# Reading the interface between a minibinder and a cupin

The target is a cupin domain-containing protein from the Terrabacteria group, and its sequence here may cover just one domain. The site combines strands and loops, with hydrophobic side chains, histidines and charged residues. Facing it is an 82-residue helical minibinder.

Target sequence: MKLFRFDQQVGRKIERFDSAHATISRIMQTPGPVHIGCIHLDASGVVGYHPAVVSQLFLVVSGEGWVRGEEEERIPIAAGQAAFWIAGEGHESGTEKGMVALVIEGEGLDPDSFMPLLQV

Starting design: SEEERLERMLIKIAFRFGEMFYPRYRRKGMSPEEAARKFAEDFVEAMGFYSPLYGRIGRRVVERYPEELERHAEEVYRRLQQ

Predicted structure:
């Protein structure tokens, strides 16, 4: 499991088209097909431990919670942060108070090209 | 071929589903046959949710290796009980 950040502090100002007070944090680029979903975890919600089908990005867009990979240690995660799992990797996510995440699944996703690692 | 590459990859993931879910189903009171059928269904559903191609190849995997999948999952389950 790798952790990344895509919050405003690692983003770049959008200055084109008379834009103002806007920032973009690049997340990923891929030439291949992806599956994209949105996971809504209510209070005490869990997506139970299971293997990734293909590489998976878990992008927290609201709230906070925890993630884990093959190691049992739960790592805190919050809005503007992402978890990344490779194909076949066991993973789990959950929250105490609620969390919303966008999930991107695809073969050979490479978040390292755009997102800085989250320093814990 | 691309399908052969995908099949090799999906075999590994099918064994991982057995390792993770078979012990859980056995602890819930399922027989070895029932637990193996259940995790194989979980796997095929997960593959099909990702894409129709993955679902089709995933079903082929569980149809070709049913005894190997059950045997490996049972071996993992027995180790967890020690």

All structures, and all judgments of whether an edit strengthens, weakens or maintains binding, are computed rather than measured. Each mutant is made from the best design so far, and its edit is carried forward only if it ranks better.

## Around the target's histidines

What does F21L, in the binder's helix 1, do to the starting design?

Result: The mutant ranks better, and F21L is carried forward. Phe21 rests against the target's His50, whereas Leu21 only grazes the target's Tyr49. The binder's Arg24 also gains a hydrogen bond to the Tyr49 backbone, so the smaller side chain may let its neighbors settle closer.

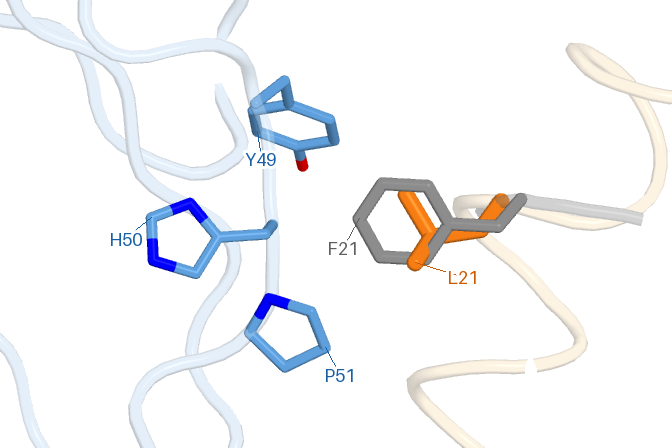
F21L is shown with the old side chain in gray, the new one in orange, and target residues Tyr49, His50 and Pro51 in blue. Dashes in these pictures mark polar contacts in a single prediction; the discussion ignores those that don't recur across predictions.

How does Y50I fare in helix 2?

Result: The calculation disfavors it. The binder's Tyr50 spans the target's His35, Val53, Val54, Glu105 and Gly106. Isoleucine retains only Val53 and Glu105, and the binder's Arg24 loses its new hydrogen bond. A short side chain that branches near the backbone probably covers this broad patch poorly.

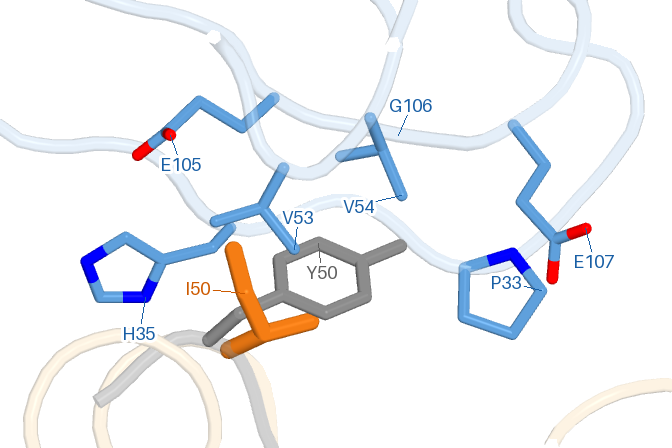
Y50I appears with target residues including His35, Val53, Val54 and Glu105.

What happens next door with F49E?

Result: The ranking is about the same, so Phe49 stays. Its ring lies against the target's His35, which glutamate scarcely reaches. That packing seems to contribute little.

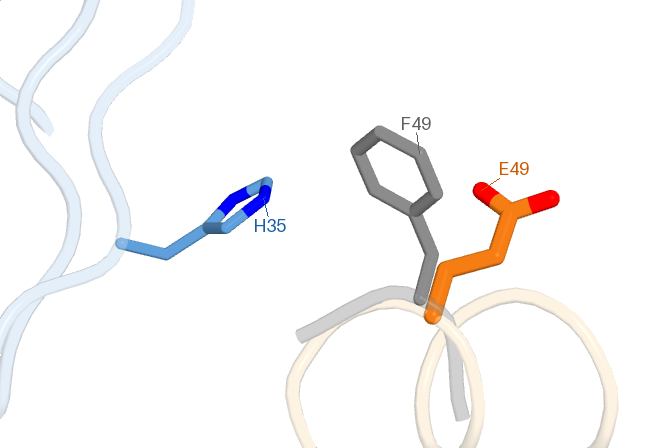
F49E is shown beside the target's His35.

## The target's loops and acidic residues

How does the calculation judge I13Y in helix 1?

Result: This mutant ranks far worse. The binder's Ile13 sits against the target's Ala87, but with tyrosine the binder cannot be placed reliably, leaving no new contacts to interpret. The ring may be too bulky for this spot.

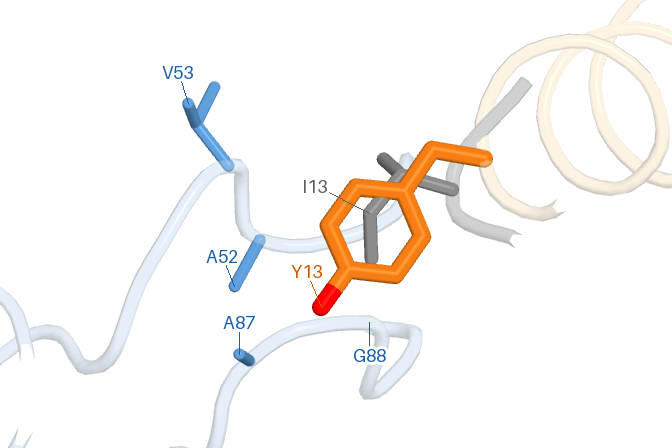
I13Y is drawn with the target's Ala52, Val53, Ala87 and Gly88.

What follows from R5Y, near the start of the same helix?

Result: The edit is disfavored. The binder's Arg5 forms a salt bridge with the target's Glu107, while neutral tyrosine finds no lasting partner. The binder's Glu2 no longer lies near the like charge of Glu107, but that relief apparently cannot repay the lost bridge.

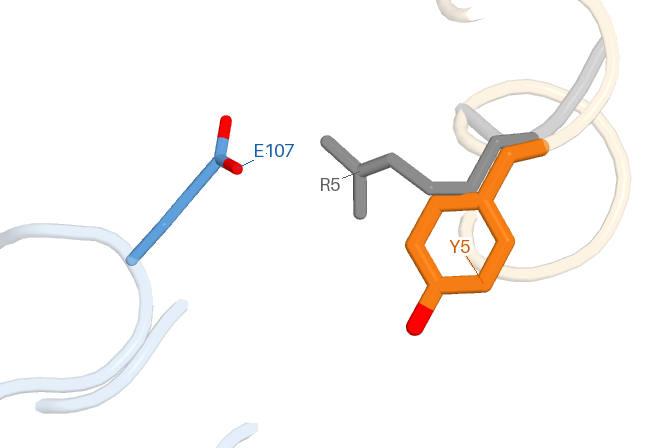
R5Y appears with the target's Glu107.

Where does Y50R, in helix 2, rank?

Result: It ranks worse than the best design so far. Arginine forms a salt bridge with the target's Glu105 but gives up the tyrosine's packing. Covering this patch seems to matter more than pairing with its charge.

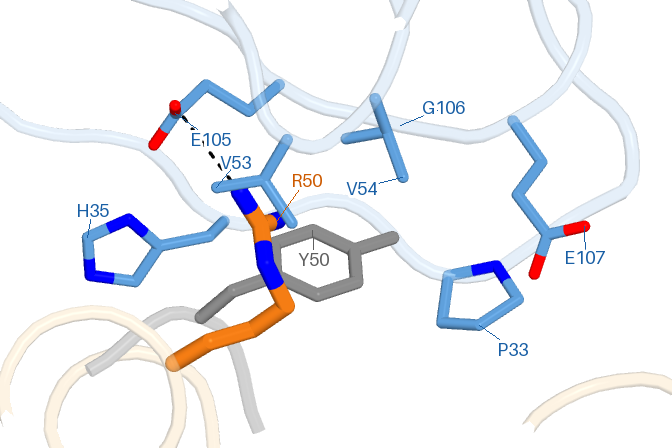
Y50R is shown with target residues including His35, Val54 and Glu105.

## Along helix 2

What does shortening a side chain with M47A do?

Result: The calculation favors it, and M47A joins F21L. The binder's Met47 leans on the target's Val53, which alanine hardly meets. Val53 now packs against the binder's Ile13 and Phe17 and parts from its Tyr50 and Tyr54. Removing bulk plausibly lets this target loop nestle against helix 1.

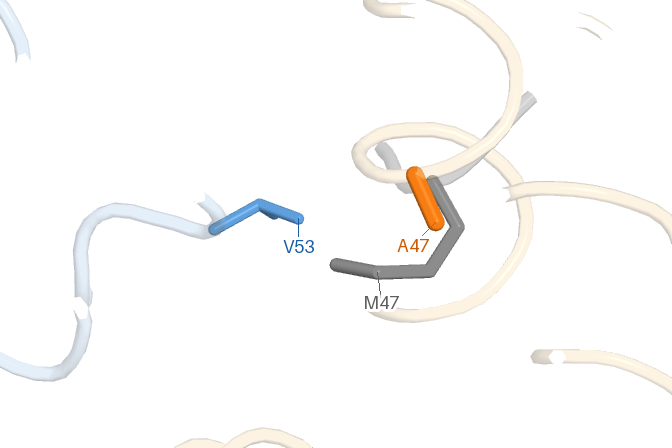
M47A is drawn beside the target's Val53.

With Ala47 in place, how does F49L compare?

Result: The ranking holds roughly level, and Phe49 remains. Leucine only brushes the target's His35, where the ring makes fuller contact. With both an acidic and an aliphatic replacement tolerated, this position looks permissive.

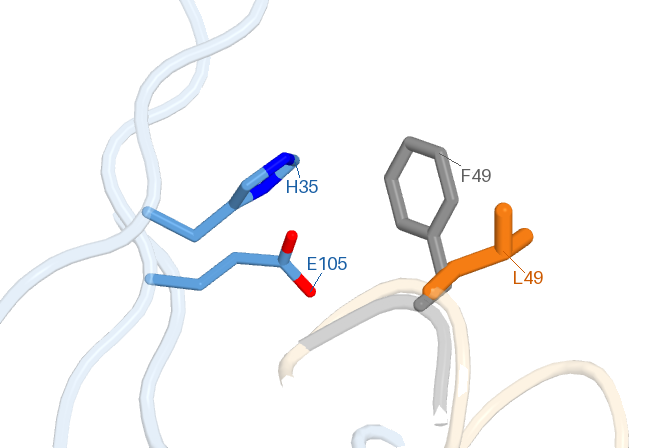
F49L appears with the target's His35 and Glu105.

And what of Y50L, one residue along?

Result: The calculation has no clear preference, so Tyr50 stays. Leucine packs against the target's His35, Val53 and Glu105, though it lacks the hydrogen bond that tyrosine now makes to the target's Pro33 backbone. The binder's Tyr54 also stops packing against the target's Glu107. Unlike isoleucine and arginine, leucine preserves the His35 contact, which may explain the difference, although those mutants also lack M47A.

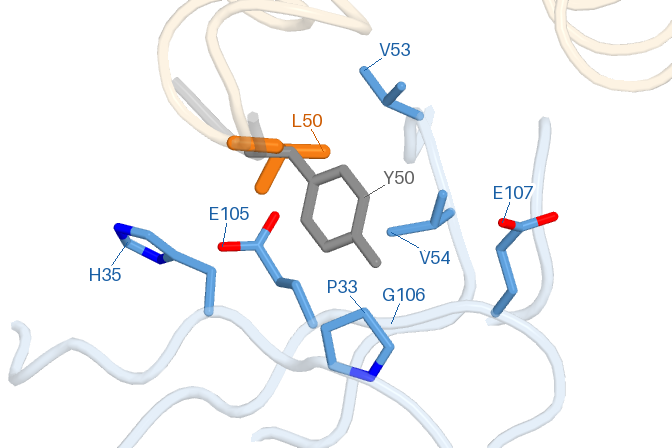
Y50L is shown with target residues including Pro33, His35, Val53 and Glu105.

## Helix 1 at the target's Pro51

What comes of adding a hydroxyl with F17Y?

Result: The rank is essentially unchanged, and Phe17 is retained. Both rings lie on the target's Pro51 and Val53. Tyrosine adds a hydrogen bond to the Pro51 backbone, but the binder's Ile13 loses touch with Val53, so gain and loss may cancel.

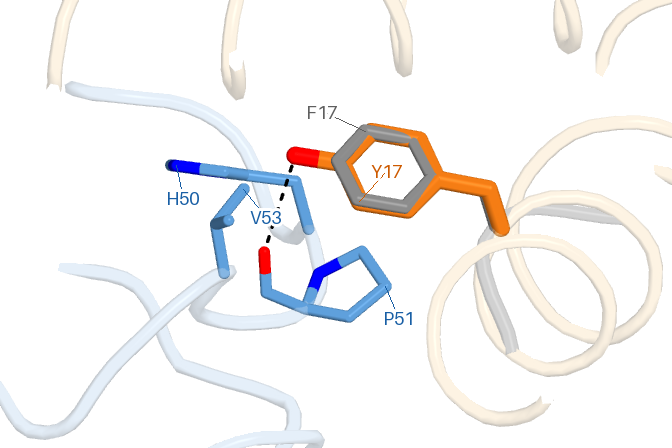
F17Y is drawn with the target's His50, Pro51 and Val53.

How does F17G fare at the same position?

Result: It is strongly disfavored. Glycine loses the ring's packing against the target's Val53 and barely reaches Pro51, and the binder's Arg16 stops packing on that proline too. The edit probably leaves a hydrophobic gap, and glycine may also loosen the helix.

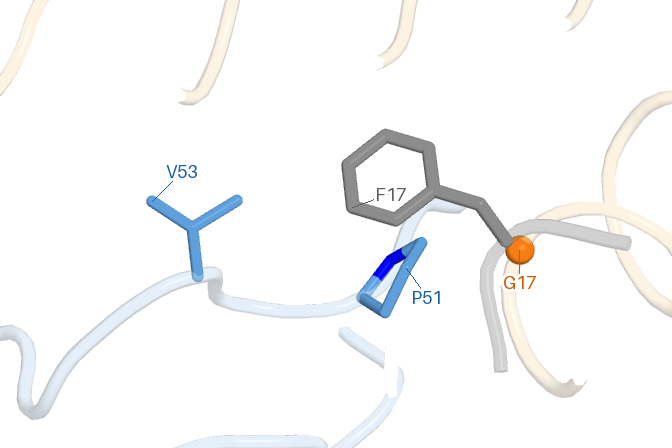
F17G appears beside the target's Pro51 and Val53.

One helical turn farther on, what does M20L do?

Result: The mutant ranks better and becomes the best design so far. The binder's Met20 touches the target's Tyr49, His50, Pro51 and Gly90, while leucine keeps only Tyr49 and Pro51. The binder's Arg24 also loses its hydrogen bond to Tyr49 and nears the like charge of the target's Arg68. These contacts do not explain the gain, though leucine's lower flexibility might help.

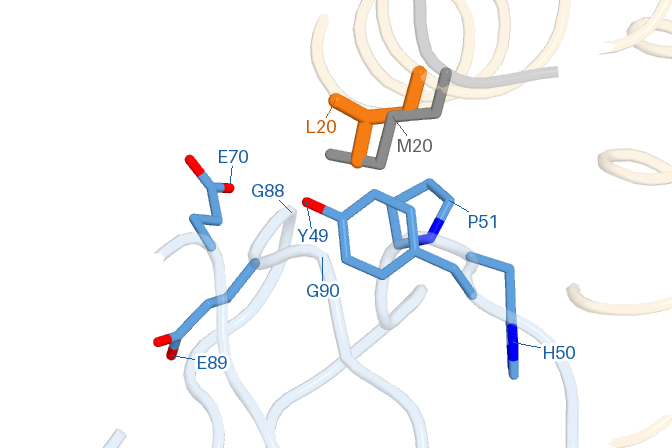
M20L is shown with target residues including Tyr49, His50, Pro51 and Gly90.

What is the effect of R16N, on the same face of the helix?

Result: The calculation disfavors it. Like arginine, asparagine packs against the target's Pro51 and hydrogen-bonds to its Gly88 backbone, and it adds packing on Gly88. However, the salt bridge to the target's Glu70 disappears, which is the likely cost of a short, neutral side chain.

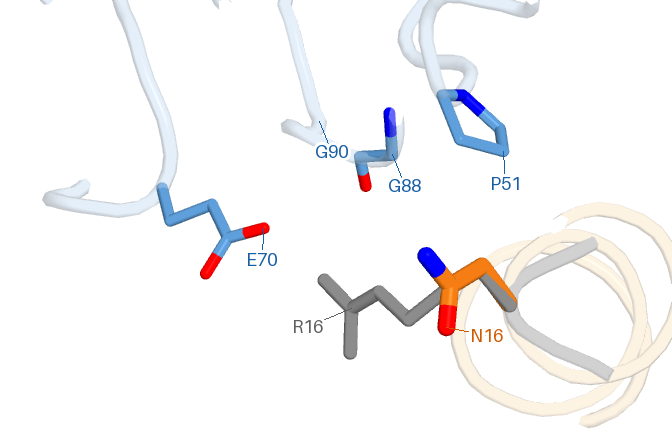
R16N is drawn with the target's Pro51, Glu70, Gly88 and Gly90.

## Helix 3 and the face of helix 1

How does a charge reversal in helix 3, E63R, rank?

Result: It comes out about even and is not carried forward. Neither glutamate nor arginine holds a steady contact with the target, which probably explains the indifference.

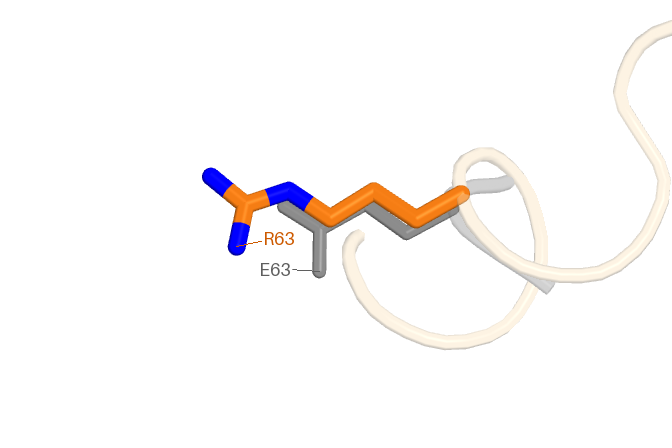
E63R is shown with no target residue near enough to draw.

Back in helix 1, what does I13F bring?

Result: The mutant ranks far worse. Phenylalanine keeps isoleucine's contacts with the target's Val53 and Ala87 and adds Gly88, while the binder's Tyr54 regains Val53. The contacts alone do not account for the drop, but together with I13Y it suggests that an aromatic ring crowds this space.

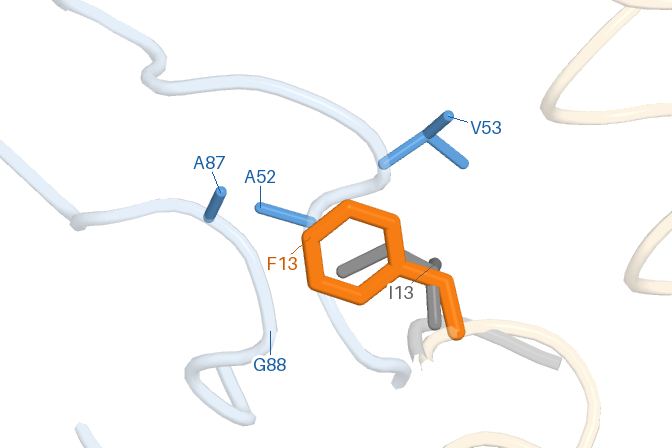
I13F appears with the target's Ala52, Val53, Ala87 and Gly88.

Two turns along that helix, how is L21W judged?

Result: The calculation heavily disfavors it. In the best design so far, Leu21 rests on the target's His50. Tryptophan exchanges this for a hydrogen bond to the target's Tyr49 backbone. The binder's Ile13 loses the target's Ala87, and the binder's Arg24 leaves both Tyr49 and Arg68 on the target. Since leucine also outranks phenylalanine here, large rings may push helix 1 out of position.

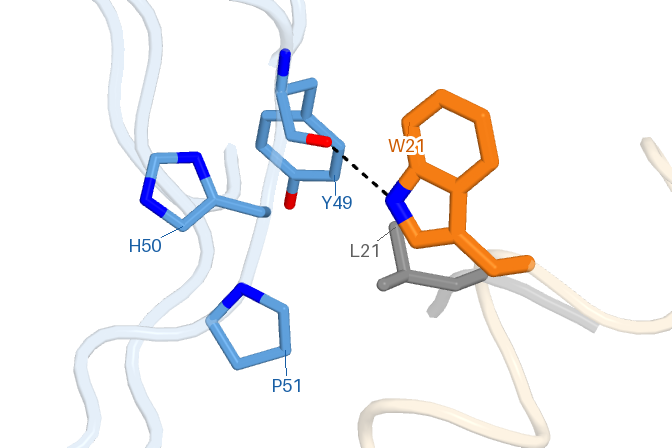
L21W is shown beside the target's Tyr49, His50 and Pro51.

## The interface as a whole

The best design overall carries F21L, M47A and M20L. It ranks far better than the start, and its interface is predicted with confidence.

Final design: SEEERLERMLIKIAFRFGELLYPRYRRKGMSPEEAARKFAEDFVEAAGFYSPLYGRIGRRVVERYPEELERHAEEVYRRLQQ

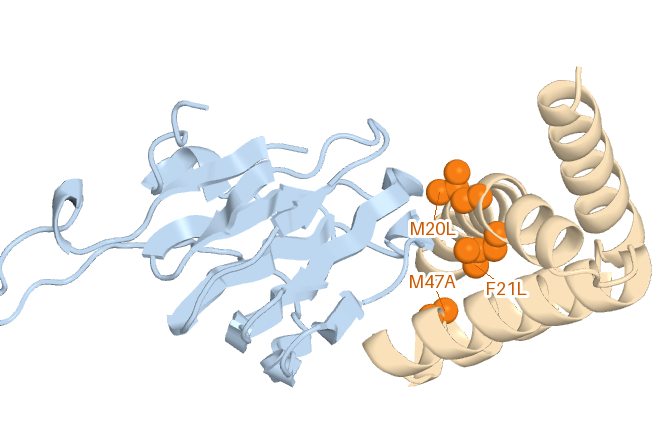
The final complex has the target in pale blue, the binder in pale orange, and the side chains that differ from the start as orange spheres.

The predictions favor a closely fitted hydrophobic face on helix 1, laid across the target from Tyr49 to Val53. On the binder, this means an aromatic ring at position 17, isoleucine at 13, and leucines at 20 and 21. They also favor keeping the binder's Arg5 and Arg16, paired with the target's Glu107 and Glu70.

On helix 2, the predictions prefer a small residue at 47, and accept tyrosine or leucine at 50 against the target's His35 and Glu105. Binder positions 49 and 63 tolerate the replacements tried. For predicted binding, the choices to avoid are aromatic rings at 13 or 21, glycine at 17, isoleucine or arginine at 50, and the loss of either salt bridge.